# Redesigning a nanobody against a Sel1 repeat-containing protein

The target is a Sel1 repeat-containing protein from Ectothiorhodospira.

Target sequence: MNRNITLDTAERLTGLSRRTLRRRLAVDMPRQERLRRVDKGYIPLRCLRGDLPGDLGPEDERVIVLADQGYAEAQHHVALMLMEAGFSDLAIYWLEQAAAQDYPDAMHWLGRCHVSGEGVEEDEIRGLDWLRRAAAKGHIISQKQLEGLSPMYVFGQDRL

Starting nanobody, numbered sequentially along the chain: QVQLVESGGGMVQPGGSLRLSCAASGFPFSLVNLSWVRRAPGKGPEWVSTIRRDPDDKSYADSVKGRFTISRDNAKNTLYLQMNSLKPEDTALYYCARRLEIGGIIYYDHWGQGTQVTVSS

All structures and binding effects here are computed, so read them as predictions rather than measurements.

## Round 1: Y107K

Lysine replaces Tyr107 in the binder's CDR3 loop, which rests against target Trp109, Arg112 and Gly156 and hydrogen-bonds to Arg112. The predicted binding outlook for Y107K is very negative. The variant has no reliable placement, perhaps because lysine removes a broad packing surface and brings positive charge near Arg112.

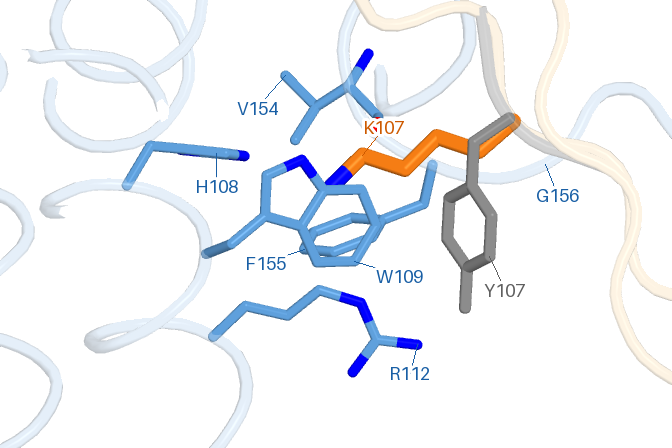
Y107K laid onto the parent's pose, with the old side chain gray, the new one orange and target residues, including Trp109 and Arg112, blue. Here and below, any dashes link polar atoms that lie close in one sampled model; some don't hold up in repeat predictions, and the text doesn't count them.

## Round 2: L31Q

Leu31, in the binder's CDR1 loop, contacts target Glu59, Asp60, Val63 and His77. The short version for L31Q: much worse predicted binding. No convincing bound arrangement emerges. Glutamine is similar in size, but its polar amide may suit Val63 poorly.

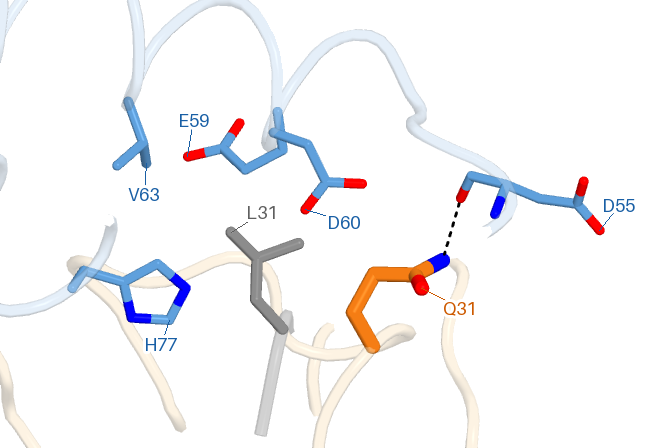
L31Q beside target Glu59, Asp60, Val63 and His77.

## Round 3: L31H

Histidine now replaces binder Leu31 against the same target patch. Once L31H is in the sequence, affinity is predicted to be far lower. The binding position is uncertain, and a flat, polar ring may be a poor substitute for leucine's branched hydrocarbon.

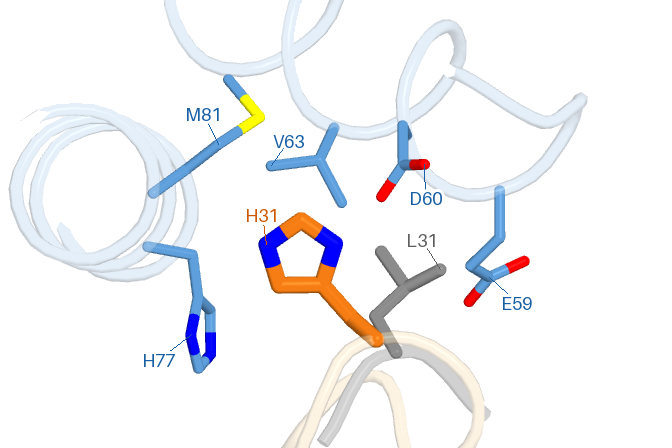
L31H with target Glu59, Asp60, Val63 and His77.

## Round 4: V32Y

Tyrosine replaces the binder's CDR1 residue Val32, which only grazes target His77. V32Y makes predicted binding stronger.

Tyr32 hydrogen-bonds to His77 and lies against both it and target Leu80, suggesting that the longer side chain spans a gap. Binder Pro28 and Ser30 also gain contacts with target Glu59. These gains apparently outweigh the lost links from binder Phe27, Leu31 and Arg98 to target Glu73, His77 and Asp105, respectively. V32Y joins the parent sequence, the best design so far.

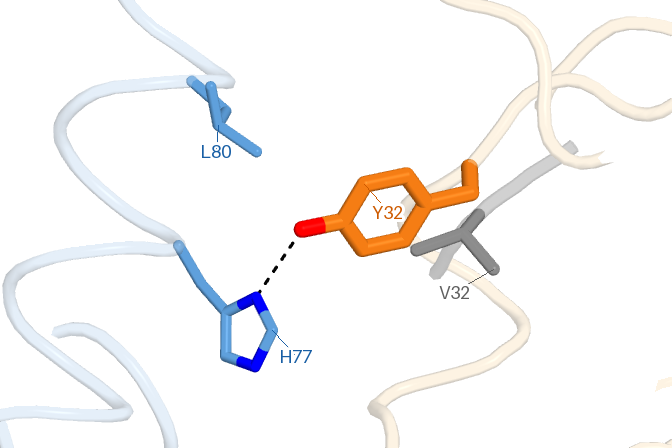
V32Y beside target His77 and Leu80.

## Round 5: Y107I

Isoleucine replaces binder Tyr107, which now contacts target Trp109, Arg112 and Phe155. The predicted binding outlook for Y107I is strongly negative. The complex cannot be modeled with confidence. In this parent, a shorter side chain may leave CDR3 with too little support.

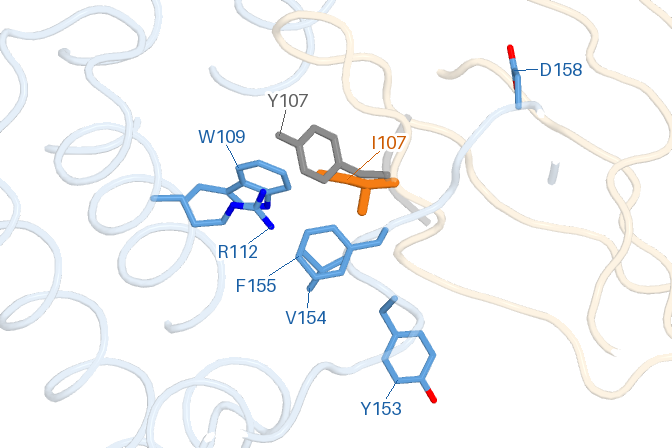
Y107I near target Trp109, Arg112 and Phe155.

## Round 6: Y107F

Phenylalanine removes only the hydroxyl of binder Tyr107, keeping the ring that meets target Trp109, Arg112 and Phe155. In short, Y107F is expected to make binding much worse.

Phe107 retains Trp109 and Arg112 but loses Phe155, and binder Ser30 loses its hydrogen bond to target Glu59. The hydroxyl seems to matter, yet it makes no hydrogen bond to the target in this parent, so the contacts only partly explain the drop.

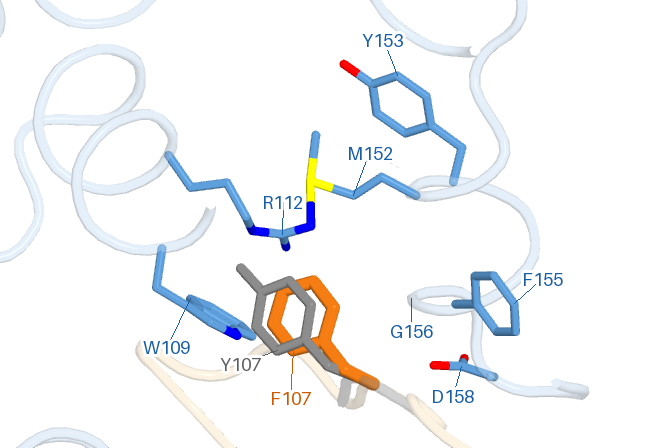
Y107F among target Trp109, Arg112 and Phe155.

## Round 7: F27N

Asparagine replaces Phe27 in the binder's CDR1, which lightly brushes target Glu59 and His77. With F27N in place, affinity is expected to be lower.

Asn27 hardly reaches target Glu73. Binder Tyr32 loses its hold on His77, while binder Leu31 trades target Val63 for His77. The phenylalanine may therefore help by positioning its neighbors.

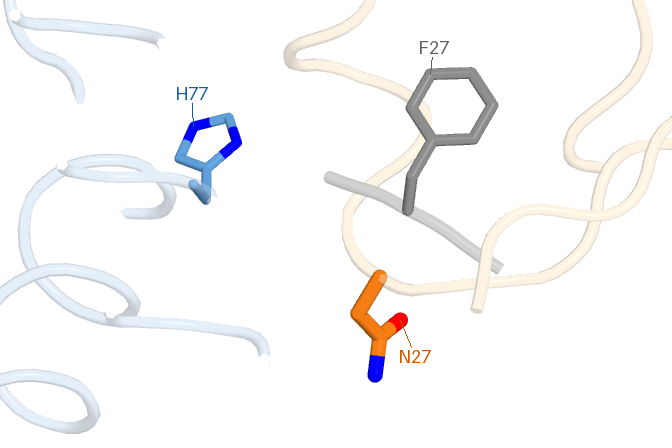
F27N with target His77.

## Round 8: Y32S

Serine replaces binder Tyr32, which hydrogen-bonds to target His77 and sits against it and Leu80. Y32S weakens predicted binding.

Ser32 only skims His77, the nanobody shifts, and its Pro28 and Ser30 lose their contacts with target Glu59. Serine has a hydroxyl but, like valine, probably lacks the reach.

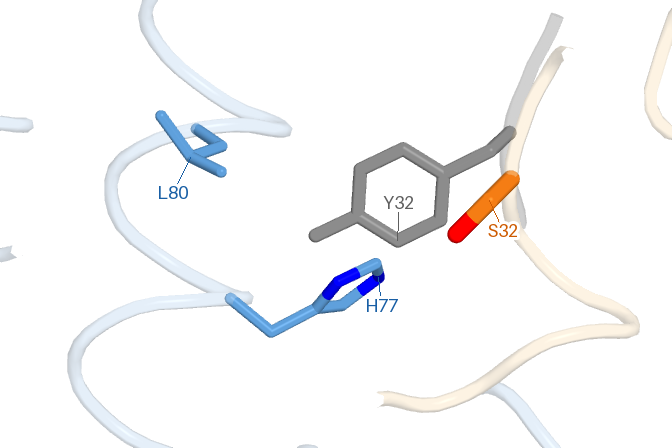
Y32S beside target His77 and Leu80.

## Round 9: I106W

Tryptophan replaces Ile106 in the binder's CDR3, which has only marginal contact with target Asp158. The computed binding outlook for I106W is very poor. There is no dependable bound structure to explain why, though the bulky ring might crowd the target's C-terminal tail or distort CDR3.

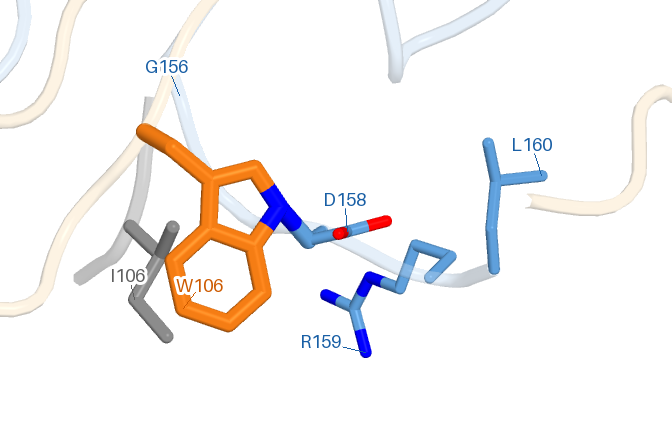
I106W near target Asp158, Arg159 and Leu160.

## Round 10: P28N

Pro28, in the binder's CDR1, nestles against target Glu59, Val63 and His77. The short version for P28N: predicted binding is far weaker.

Asn28 keeps just a faint contact with Glu59. Binder Leu31 gains target His77, and framework Pro45 and Trp111 gain target Phe155, without making up the loss. A small polar amide probably cannot replace the nonpolar surface covering Val63.

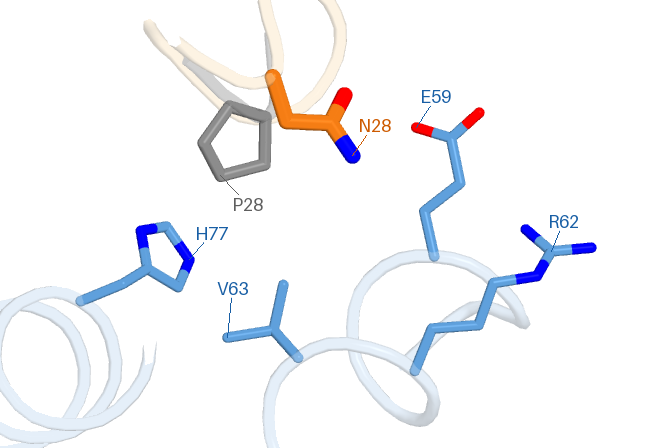
P28N with target Glu59, Val63 and His77.

## Round 11: L31Y

Tyrosine replaces binder Leu31, currently against target Glu59, Asp60 and Val63. Once L31Y is present, computed affinity is much lower. The nanobody finds no clear docking position, possibly because the ring is too large for the space leucine fills.

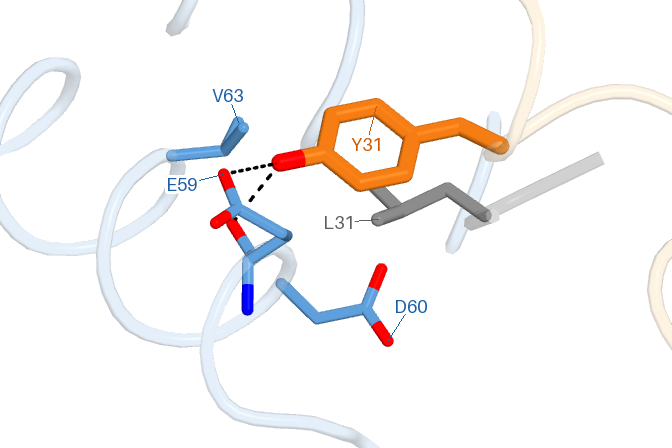
L31Y beside target Glu59, Asp60 and Val63.

## Round 12: Y107D

Aspartate replaces binder Tyr107 at its contact with target Trp109, Arg112 and Phe155. Y107D makes modeled binding much weaker. No trustworthy complex results. An acid could in principle pair with Arg112, but this short, charged side chain probably gives up too much packing against Trp109.

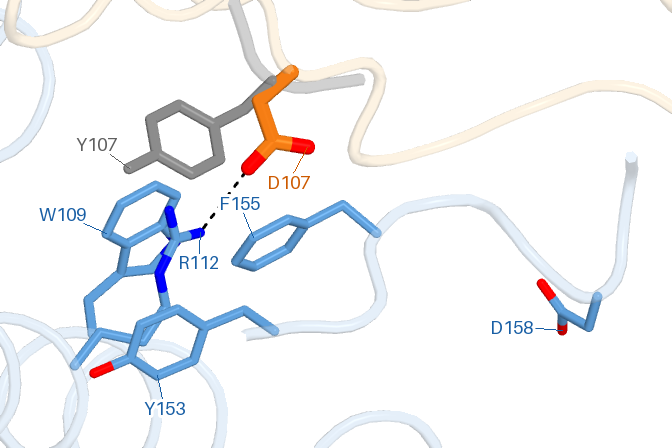
Y107D near target Trp109, Arg112 and Phe155.

## Round 13: R99Y

Tyrosine replaces the binder's CDR3 residue Arg99, which scarcely meets target Glu84. For R99Y, the predicted binding outlook is sharply negative.

Tyr99 also makes little contact with Glu84, but the nanobody moves and its Ser30 loses the hydrogen bond to target Glu59. Direct contacts do not explain the result; arginine may support the loop's shape or offer favorable charge near an acidic surface.

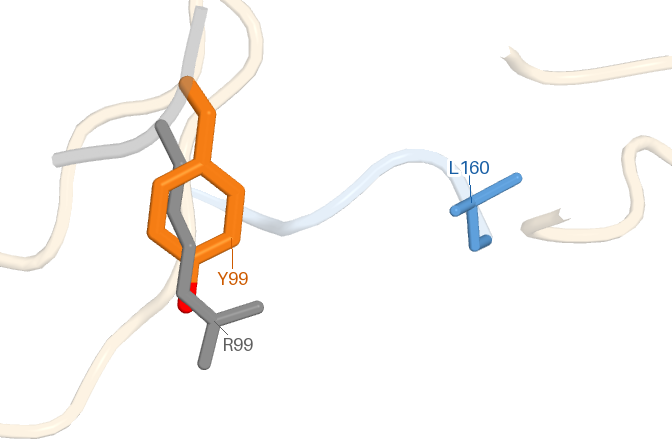
R99Y with target Leu160.

## Round 14: P28Y

Tyrosine replaces binder Pro28 against target Glu59, Val63 and His77. In brief, P28Y is predicted to give better binding.

Tyr28 keeps Val63 and His77 and exchanges Glu59 for target Glu73 and Ala74. Binder Leu31 regains His77, and binder Arg98 recovers its salt bridge to target Asp105. The broad ring probably covers this helical surface better than proline or asparagine. The parent sequence now carries P28Y and V32Y.

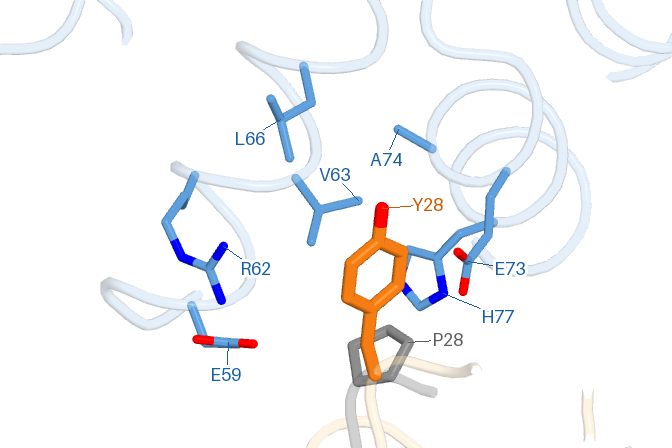
P28Y among target Val63, Glu73, Ala74 and His77.

## Round 15: L31K

Lysine replaces binder Leu31, which here touches target Glu59, Asp60 and His77. With L31K in the sequence, affinity is predicted to fall steeply. Despite the nearby acids, the binding mode is unresolved. As with glutamine, histidine and tyrosine, the likely cost is losing leucine's compact, nonpolar fit.

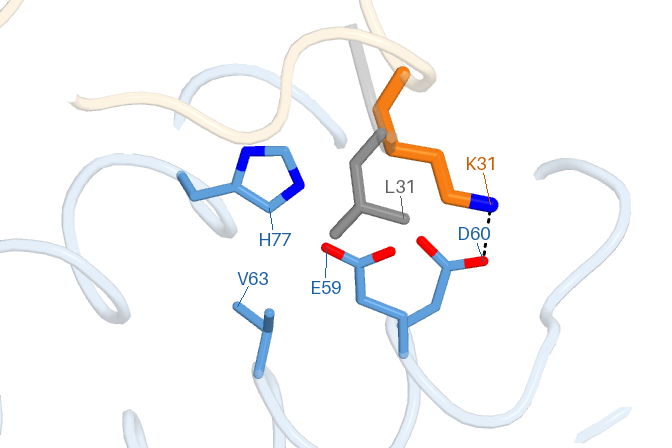
L31K beside target Glu59, Asp60 and His77.

## Round 16: Y107I

Isoleucine again replaces binder Tyr107, which in this parent leans on target Trp109 and Arg112 and hydrogen-bonds to the latter. Y107I leaves predicted binding about the same.

Ile107 keeps only Trp109, but binder Asp109 gains packing and a hydrogen bond with that tryptophan, which may compensate. The parent differs from that of round 5 only by P28Y, so a firmer CDR1 contact plausibly makes this position more tolerant. The parent sequence keeps Tyr107.

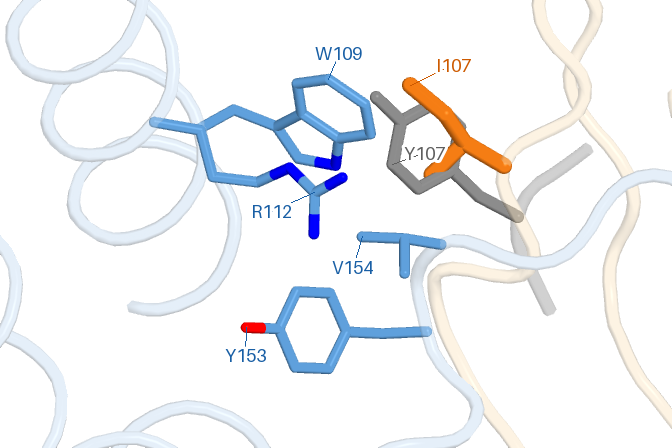
Y107I with target Trp109 and Arg112.

## Round 17: H110G

Glycine replaces His110 in the binder's CDR3, which hydrogen-bonds to target Asp105. The predicted binding outlook for H110G is positive.

Gly110 merely brushes target Ile141, and the nanobody repositions. Binder Val2 and Phe27 gain backbone hydrogen bonds to target Asp105 and Glu73, respectively, and framework Pro45 meets target Met152. Binder Arg98 loses its salt bridge, but binder Asp109 no longer sits close to the like-charged Asp105. Removing the side chain may let the whole interface settle better. H110G enters the parent sequence.

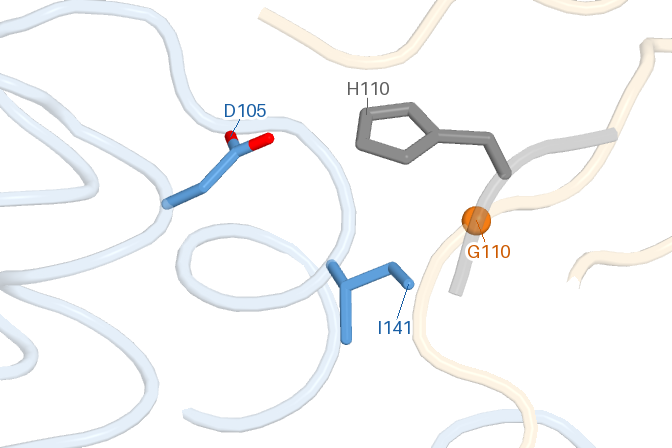
H110G near target Asp105 and Ile141.

## Round 18: Y28P

Proline returns in place of binder Tyr28, which covers target Val63, Glu73, Ala74 and His77. The short version for Y28P: binding is expected to be much worse.

Pro28 reaches only Val63 and His77, and binder Phe27 loses its backbone hydrogen bond to Glu73. Tyrosine's wider coverage appears to remain important alongside Gly110, and Tyr28 stays.

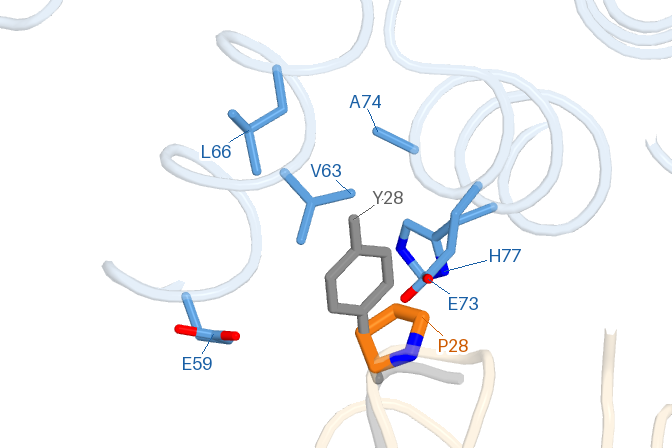
Y28P beside target Val63, Glu73, Ala74 and His77.

## The final design

The best design combines P28Y, V32Y and H110G. It is predicted to bind far better than the starting nanobody, with a confidently modeled interface.

Final sequence: QVQLVESGGGMVQPGGSLRLSCAASGFYFSLYNLSWVRRAPGKGPEWVSTIRRDPDDKSYADSVKGRFTISRDNAKNTLYLQMNSLKPEDTALYYCARRLEIGGIIYYDGWGQGTQVTVSS

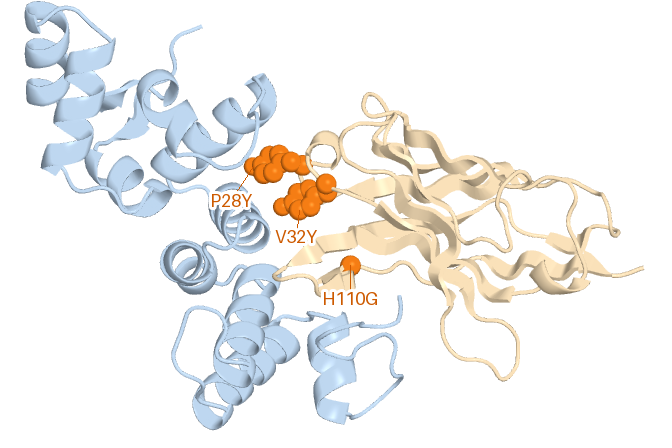
The final complex, with the target pale blue, the binder pale orange and the replacements P28Y, V32Y and H110G as orange spheres.

## What this target wants from a binder

In CDR1, the predictions favor tyrosines at 28 and 32, whose rings cover the target helices around Val63, His77 and Leu80. They also favor compact, nonpolar Leu31, with Phe27 as a probable support. Nearby, CDR2's Arg53 supplies a positive partner for target Asp60.

In CDR3, the favored design sets hydrophobic Leu100, Ile102 and Tyr107 around target Trp109 and has glycine at 110. Framework residues, including Pro45, Trp47 and Trp111, meet the target's tail around Met152 and Leu160. The roles of these framework residues, Arg53, Leu100 and Ile102 rest on modeled contacts alone.

The predictions argue against polar, charged or bulky replacements at binder position 31, small side chains at 28 or 32, and charge at 107. Even phenylalanine fares poorly at 107, and isoleucine is tolerated only after P28Y. They also urge caution at binder Phe27, Arg99 and Ile106, since a residue with little direct contact can still be costly to replace.